# Reading a nanobody interface with acyl carrier protein AcpP

The target, AcpP: MSDIAERVKKIVIDHLGVDAEKVSEGASFIDDLGADSLDTVELVMAFEEEFGVEIPDDAADSILTVGDAVKFIEKAQA

The starting nanobody (VHH): QVKLEESGGGLVQAGGSLRLSCAASERSVSSYVMAWFRQAPGAEREFVAVISSTGGTKYYADSVKGRFTISRDNAKVTVYLQMNNLKREDTAVYFCAVAATVRHLDLVENYEYWGQGTQVTVSS

Predicted starting complex, target first:
């Protein structure tokens, strides 16, 4: 698991209060991890803060799974 | 020692518009998530809108979605609330606040600094 993936997973676990075993890269924030619409906005804000990146609304709309978040952050920091 | 000062409130007819401003005393506030809350007489403070530190991400209470727009100008360290199509139920004191955390942003306990409020009164 990459450093970015591990840090994303930790944020998701802490924010949503879910078991670490449920936080796979394919896991959907809403469908698999029980996030509501405010939770997803808050997660995006948490990712911006942790990684020092900007996630505009149109990119945020494409971040539906844990893996989507990891890929976006890896690309933004490259 | 963050101080927040709301302005732009007043008396407006139903269907009208107002623009609220919230100016911060510290440049560091431009790095924080900011929100607007409101409190009607005899009620608890309720969430209105929240904006990310960059201004790129926003979220609104269902009761104001489509009518209110939150924005910010980080060069001026100021957050705005554009309120359109105002209704009598929008009558309240409006407060801006600085988030302590990005968790549960609709709850007052997750905000560390608050302004004194500005009164908005919507007449029929």
């Amino acid at each position: 698991m990459s450093d970015i993936a591990e840090r994303v997973k930790k944020i998701v676990i802490d924010h949503l209060g879910v078991d670490a075993e449920k936080v796979s890269e394919g896991a959907s924030f809403i469908d698999d991890l029980g996030a509501d619409s405010l939770d997803t906005v808050e997660l995006v804000m948490a990712f911006e803060e942790e990684f020092g990146v900007e996630i505009p609304d149109d990119a945020a709309d494409s971040i539906l799974t844990v893996g989507d978040a990891v890929k976006f952050i890896e690309k933004a920091q490259a | 020692q963050v101080k927040l000062e709301e302005s732009g409130g007043g008396l407006v007819q139903a269907g009208g518009s107002l623009r609220l401003s919230c100016a911060a005393s510290e440049r560091s506030v431009s790095s924080y998530v900011m929100a607007w809350f409101r409190q009607a007489p005899g009620a608890e403070r309720e969430f209105v809108a929240v904006i990310s530190s960059t201004g790129g991400t926003k979220y609104y209470a269902d009761s104001v979605k489509g009518r209110f727009t939150i924005s910010r100008d980080n060069a001026k360290v100021t957050v705005y609330l554009q309120m359109n199509n105002l209704k009598r139920e929008d009558t309240a004191v409006y407060f801006c606040a600085v988030a302590a955390t990005v968790r549960h942003l609709d709850l007052v306990e997750n905000y560390e600094y608050w302004g004194q409020g500005t009164q908005v009164t919507v007449s029929s």

The site is a mostly helical face of AcpP, where hydrophobic Leu38, Val41, Val44, Met45 and Ala46 lie among acidic Asp14, Glu42, Glu48, Glu49, Glu54 and Asp57. The binder meets it mainly through its CDR2 and CDR3 loops. Numbering runs sequentially along each chain, without an antibody scheme.

All structures and binding outcomes here are computed, and none has been measured. Each trial mutates the best binder so far, called the parent.

## Trial 1: Thr57Val + Tyr59Leu + Arg103Lys

In CDR2, Thr57 touches target Val41 and Met45, while Tyr59 hydrogen-bonds to target Ser37 and covers Leu38 and Val41. In CDR3, Arg103 bonds to target Asp14's backbone. After these mutations, does the nanobody bind more or less avidly?

Prediction: Less avidly, it seems, so the parent stays.

Val57 adds target Val44 and Lys103 keeps arginine's contacts, but Leu59 loses target Ser37. Giving up tyrosine's ring and hydroxyl may outweigh the gains.

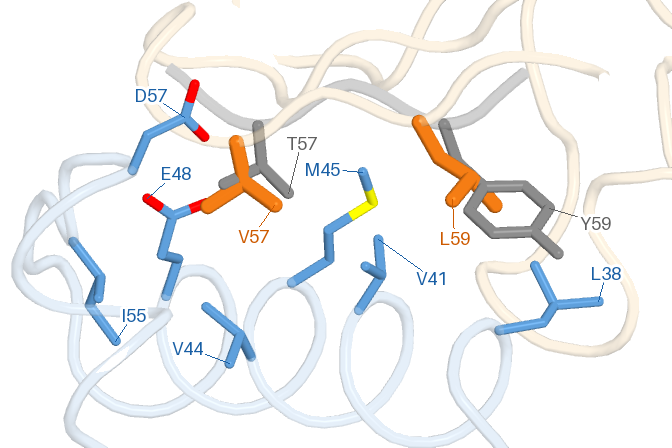
Thr57Val and Tyr59Leu near target Leu38, Val41 and Met45, with old side chains gray, new ones orange and target residues blue. These views use one predicted model apiece and draw its polar contacts as dashes; the text counts only contacts that most of the models share.

## Trial 2: Ser53Arg + Thr54Ser

In CDR2, Ser53 has no lasting partner and Thr54 rests against target Glu54. Can this pair be regarded as beneficial?

Prediction: Yes, it is beneficial, and the variant becomes the parent.

Ser54 keeps that contact and hydrogen-bonds to target Glu48, while Arg53 grazes target Glu48 and Glu49. The new bond and a positive charge near acids may both help, although Tyr59 loses its hydrogen bond.

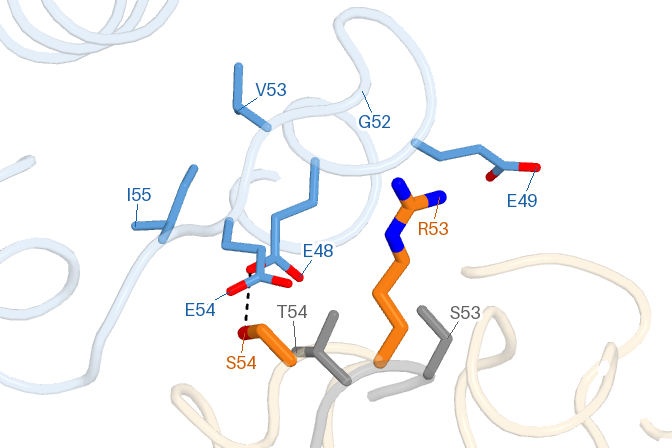
Ser53Arg and Thr54Ser beside target Glu48, Glu49 and Glu54.

## Trial 3: Gly56Lys + Val102Thr + Leu105Asp

CDR2's Gly56 shares a backbone hydrogen bond with target Asp57. In CDR3, Val102 sits on target Met45 and Ala46, while Leu105 touches target Met45 and bonds through its backbone to Glu42. Are these mutations likely to harm binding?

Prediction: Yes, likely very harmful.

No reliable binding arrangement emerges. Plausibly, Asp105 repels target Glu42, or position 56 needs glycine's backbone freedom.

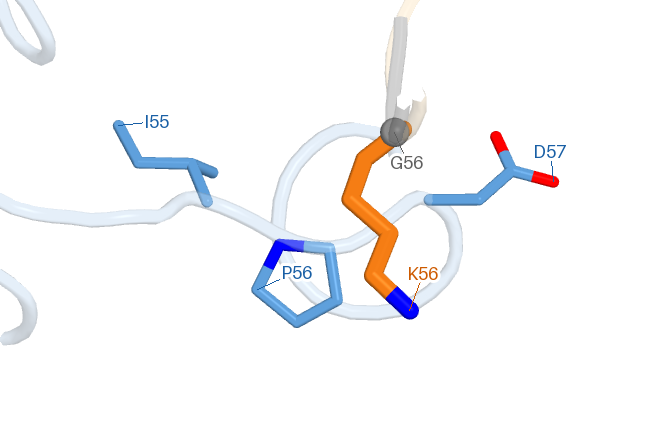
Gly56Lys overlaid on the parent's pose, near target Ile55, Pro56 and Asp57.

## Trial 4: His104Ile

His104 in CDR3 hydrogen-bonds to target Glu42 through its backbone. Which word fits the variant's binding: stronger or weaker?

Prediction: Much weaker.

Ile104 keeps the same bond, so the contacts do not explain the loss. Perhaps a β-branched side chain suits the loop's shape poorly.

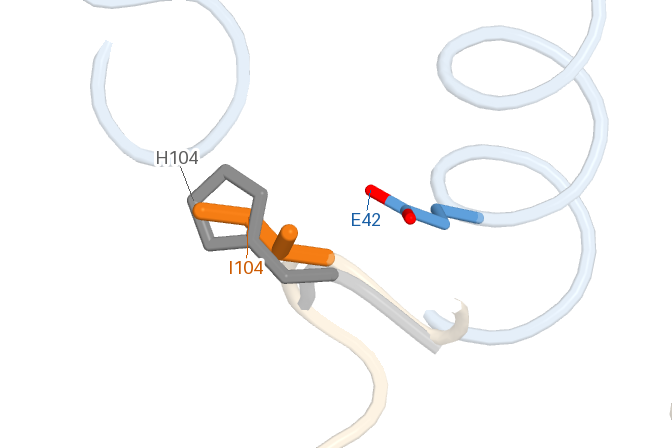
His104Ile beside target Glu42.

## Trial 5: Lys58Ser + Tyr59Gly + His104Tyr

CDR2's Lys58 brushes target Val41, Tyr59 covers target Ser37, Leu38 and Val41, and His104 bonds to target Glu42. Does this combination improve binding?

Prediction: No, it makes binding worse.

Ser58 gains a backbone bond to target Asp57 and Tyr104 retains histidine's bond, but Gly59 hardly reaches target Val41 and Ser54 loses its hydrogen bond. Stripping the ring from a hydrophobic patch is one likely cost.

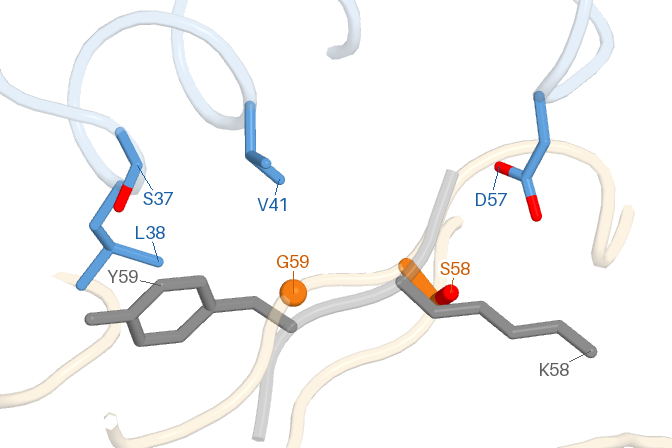
Lys58Ser and Tyr59Gly near target Ser37, Leu38, Val41 and Asp57.

## Trial 6: Gly56Asn + Leu105Arg

Gly56 pairs with the backbone of target Asp57, and Leu105 lies against target Glu42 and Met45. Does the variant bind more tightly or more loosely than the parent?

Prediction: Far more loosely.

The binder cannot be placed with confidence. Arginine might seem suited to an acidic target, but its bulk, or the loss of glycine, may spoil the fit.

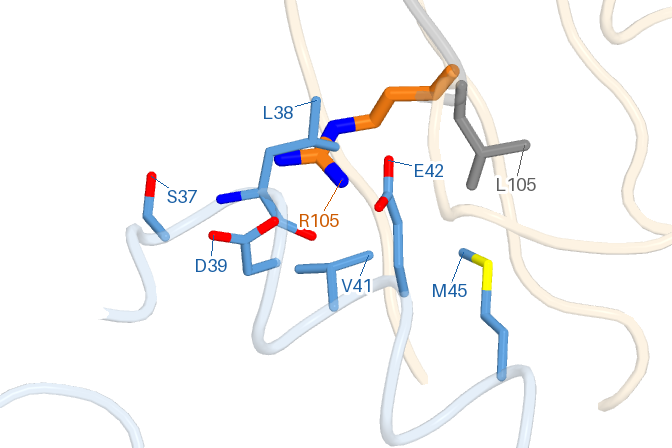
Leu105Arg overlaid on the parent's pose, near target Leu38, Glu42 and Met45.

## Trial 7: Thr57Val

Thr57 now rests on target Val41 and Val44. With valine there, does the nanobody bind more or less avidly?

Prediction: More avidly, it seems, and Val57 is carried forward.

Val57 touches only target Val41 in this model, so added contacts do not explain the gain. Swapping a hydroxyl for a methyl preserves shape and probably suits the nonpolar surroundings. This suggests that trial 1 suffered from its other mutations.

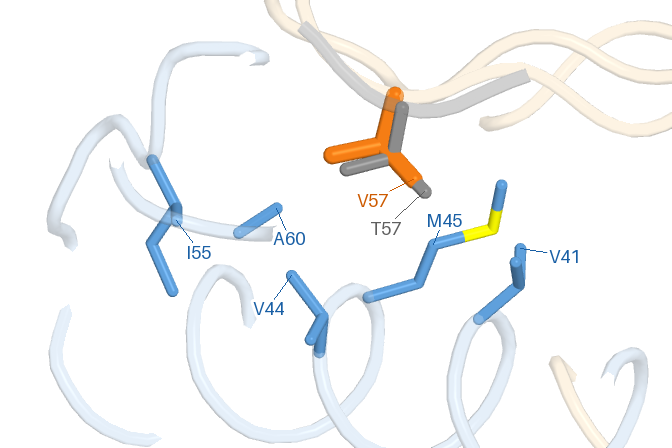
Thr57Val among target Val41, Val44 and Met45.

## Trial 8: Ser52Gly + Ser54Tyr + Tyr59Val

CDR2's Ser52 touches target Met45, Ser54 bonds to target Glu48, and Tyr59 spans target Ser37, Leu38 and Val41. Can these mutations be considered beneficial?

Prediction: No, they are strongly detrimental.

Tyr54 lies against target Glu48, Val53 and Glu54 without the hydrogen bond. Gly52 only skims the surface, and Val59 misses target Ser37. The new packing apparently cannot repay these losses.

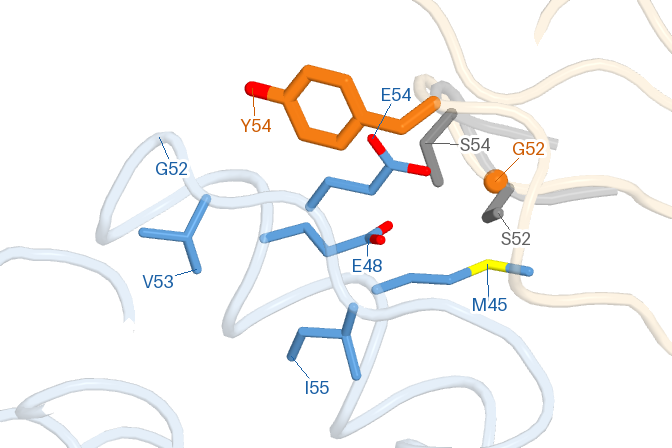
Ser52Gly and Ser54Tyr near target Met45, Glu48 and Glu54.

## Trial 9: Ser31Asp + Arg103Lys + Leu105Thr

Ser31 in CDR1 has no regular partner, Arg103 meets target Asp14 and His15, and Leu105 meets target Glu42 and Met45. Is this set likely to be harmful?

Prediction: No, likely beneficial, and all three mutations join the parent.

Thr105 gives up target Met45 but adds a side-chain hydrogen bond to target Glu42 alongside its backbone bond. Asp31 makes no steady contact and Lys103 keeps arginine's partners, so the new bond is a plausible cause, though it is not tested alone.

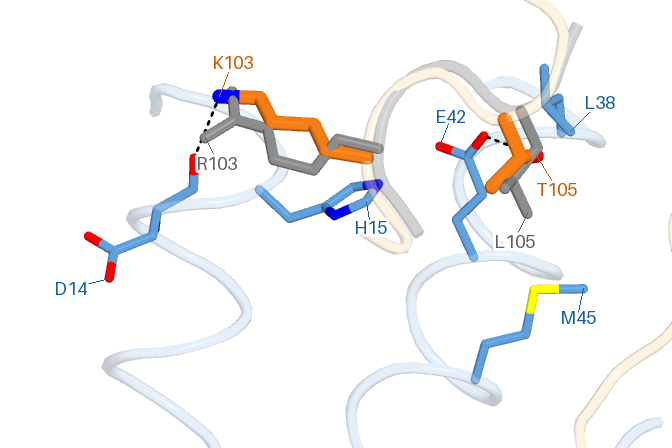
Arg103Lys and Leu105Thr near target Asp14, His15 and Glu42.

## Trial 10: Val50Ile + Arg53Trp + Val102Ala

CDR2's Val50 touches target Met45, Arg53 leans on target Glu48, and Val102 covers target Met45 and Ala46. Pick the word for this variant's binding: stronger or weaker?

Prediction: Far weaker.

Ile50 keeps its contact and Trp53 reaches target Glu48 and Glu49, while Ala102 trades target Ala46 for Glu42. Thinner hydrophobic packing or the loss of arginine's charge could be responsible.

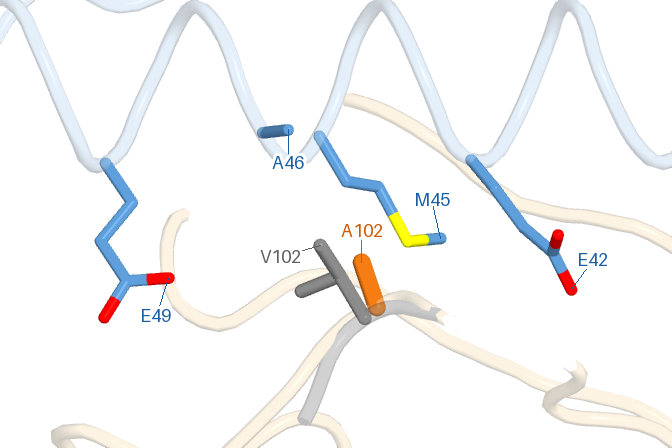
Val102Ala near target Glu42, Met45 and Ala46.

## Trial 11: Lys103Asp

Lys103 bonds to the backbone of target Asp14 and rests on target His15. Does reversing its charge improve binding?

Prediction: No, it is roughly neutral, and the parent keeps Lys103.

Asp103 hydrogen-bonds to target His15 instead. One polar contact seems to replace another, suggesting that positive charge is dispensable here.

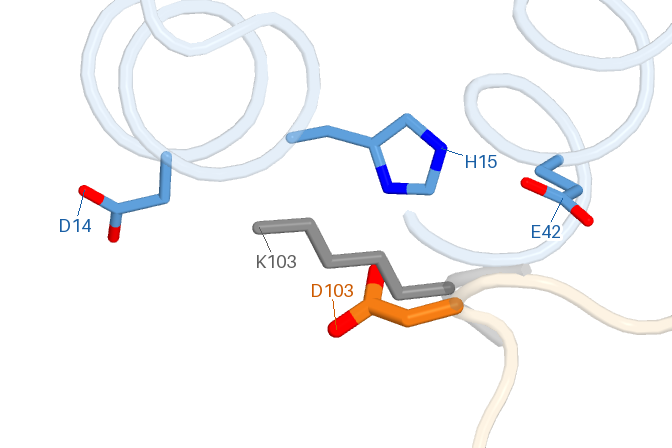
Lys103Asp beside target Asp14 and His15.

## Trial 12: Ile51Leu + Gly56Ile + Tyr59Asp

In CDR2, Ile51 grazes target Met45, Gly56 bonds to target Asp57, and Tyr59 covers target Ser37, Leu38 and Val41. Would you expect tighter or looser binding than the parent's?

Prediction: Much looser.

There is no dependable pose to inspect. Asp59 would put a charge against hydrophobic residues, and Ile56 could strain the loop.

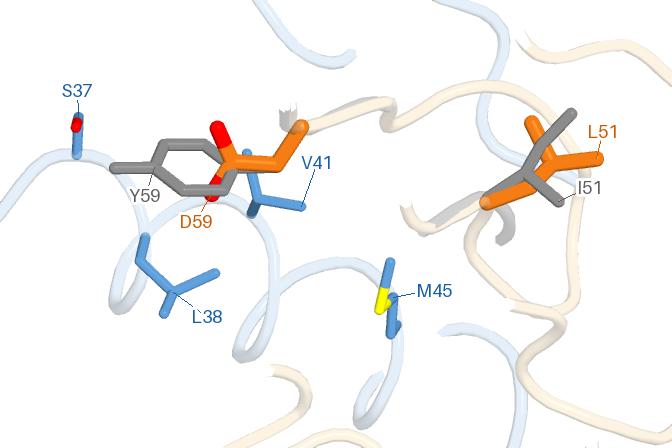
Ile51Leu and Tyr59Asp overlaid on the parent's pose, near target Leu38, Val41 and Met45.

## Trial 13: Val102Tyr + Thr105Lys

Val102 fits against target Met45 and Ala46, while Thr105 holds target Glu42 by backbone and side chain. After these mutations, is binding more or less avid?

Prediction: Far less avid, it seems.

The binder's placement becomes uncertain. Both replacements are larger and may crowd CDR3 away from the helix, even though lysine complements glutamate in charge.

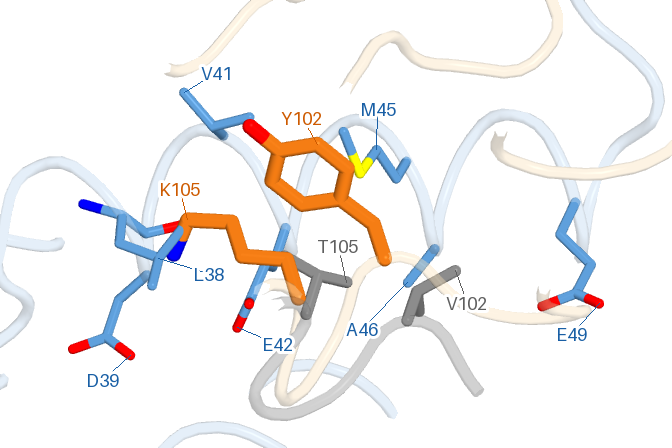
Val102Tyr and Thr105Lys overlaid on the parent's pose, near target Glu42, Met45 and Ala46.

## Trial 14: Val57Ile + Thr105Leu

Val57 now contacts target Val41, Val44 and Met45, and Thr105 bonds to target Glu42. Can this pair be regarded as helpful for engaging the target?

Prediction: No, it is detrimental.

Ile57 adds target Ala60, and Leu105 regains target Met45 but forfeits the side-chain bond to Glu42. Binder Val50 and Arg53 also lose contacts. This fits a useful role for threonine's hydroxyl, though isoleucine may share the blame.

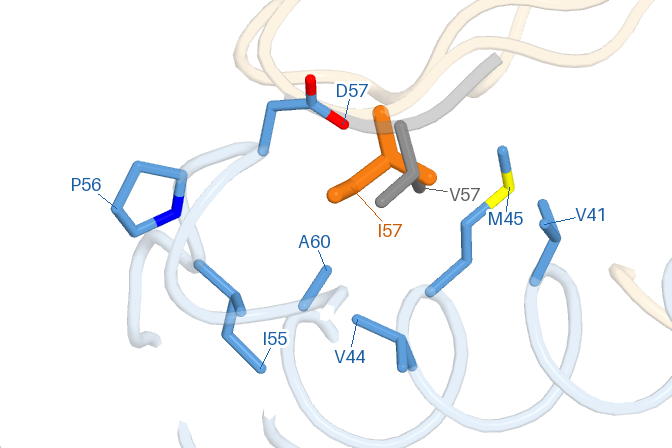
Val57Ile among target Val41, Val44, Met45 and Ala60.

## Trial 15: Arg53Tyr + Lys58Asn + Tyr59Lys

Arg53 touches target Glu48, Lys58 brushes target Val41, and Tyr59 lies across target Ser37, Leu38 and Val41. Are these mutations likely to hurt binding?

Prediction: Yes, and severely.

No trustworthy complex forms in the model. Possible causes are the charge removed near target Glu48 and the charge added beside target Leu38 and Val41.

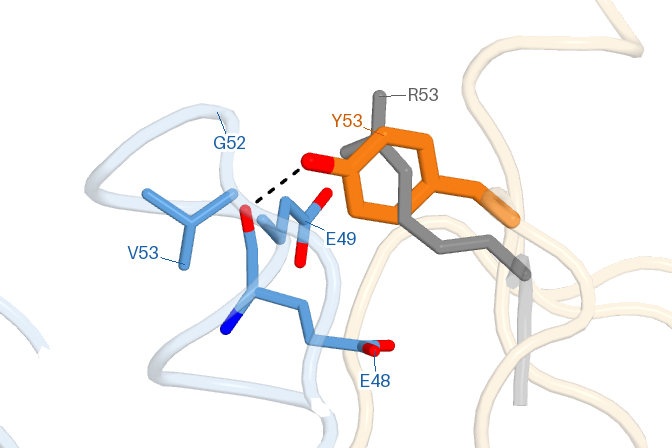
Arg53Tyr near target Glu48 and Glu49.

## Trial 16: Ser52Gly + Val57Ile

Ser52 and Val57 both touch target Met45, and Val57 also meets target Val41 and Val44. Is the variant's binding stronger or weaker?

Prediction: Weaker.

Ile57 keeps valine's partners, while Gly52 only grazes target Met45 and Glu48. Glycine may loosen the packing, or isoleucine, also present in trial 14, may be too large.

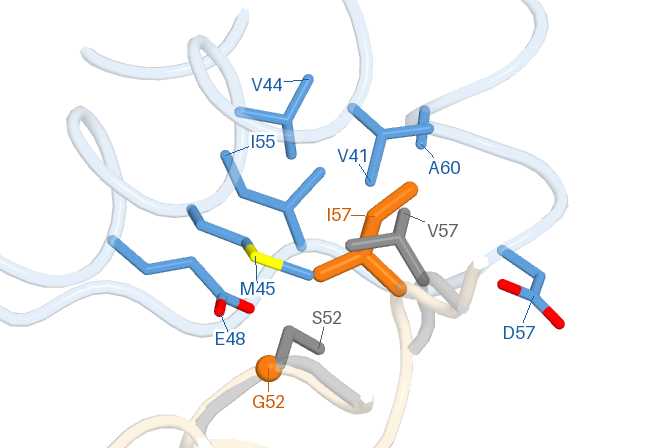
Ser52Gly and Val57Ile near target Val41, Val44, Met45 and Glu48.

## Trial 17: Val50Ile + Tyr59Ala + Val102Ser

Val50 touches target Met45, Tyr59 covers target Ser37, Leu38 and Val41, and Val102 meets target Met45 and Ala46. Do these mutations improve binding?

Prediction: No, they make it far worse.

Ile50 shifts to target Val41, Ala59 loses target Ser37, and Ser102 keeps valine's partners. Binder Ser52 and Ser54 lose their contacts. Reduced hydrophobic cover and a loosened CDR2 probably outweigh a new salt bridge from Lys103 to target Asp14.

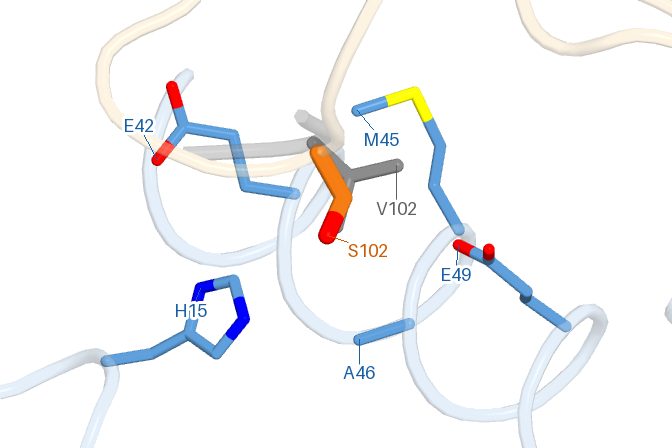
Val102Ser near target Glu42, Met45 and Ala46.

## What AcpP wants from a binder

The best design comes from trial 9: QVKLEESGGGLVQAGGSLRLSCAASERSVSDYVMAWFRQAPGAEREFVAVISRSGGVKYYADSVKGRFTISRDNAKVTVYLQMNNLKREDTAVYFCAVAATVKHTDLVENYEYWGQGTQVTVSS

It carries Ser31Asp + Ser53Arg + Thr54Ser + Thr57Val + Arg103Lys + Leu105Thr. Its interface is modelled with confidence, and its predicted binding is far better than the starting nanobody's.

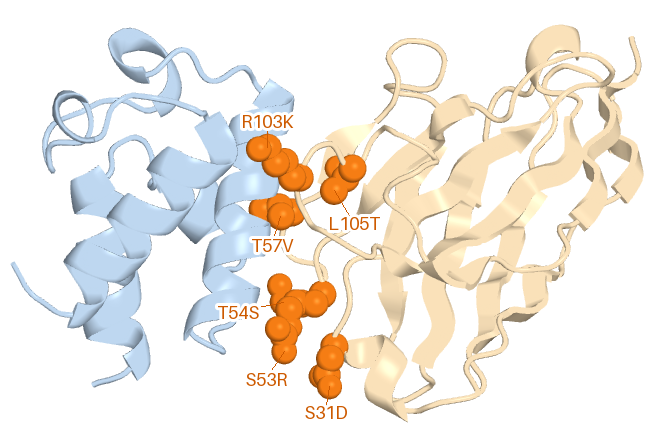
The final complex, with the target pale blue, the binder pale orange and side chains that differ from the start as orange spheres.

The predictions favor closely fitted, largely nonpolar cover for the target's hydrophobic patch. Binder Val33, Val50, Ser52, Val57 and Val102 surround target Met45, and Tyr59 covers target Leu38 and Val41. Valine over threonine at binder position 57 is the only gain traced to a single mutation.

Around that patch, they favor small residues that hydrogen-bond to the target's acidic residues: Ser54 to target Glu48, Gly56 to target Asp57's backbone, and Thr105 to target Glu42. Binder Arg53 offers a complementary charge, while position 103 accepts lysine or aspartate about equally.

They disfavor isoleucine in place of binder His104, even with the backbone bond intact. They also disfavor every variant that replaces binder Ser52, Gly56, Tyr59 or Val102, or puts a charge at 105. Those mutations always come with others, so their individual costs remain uncertain, but they are the changes to avoid first.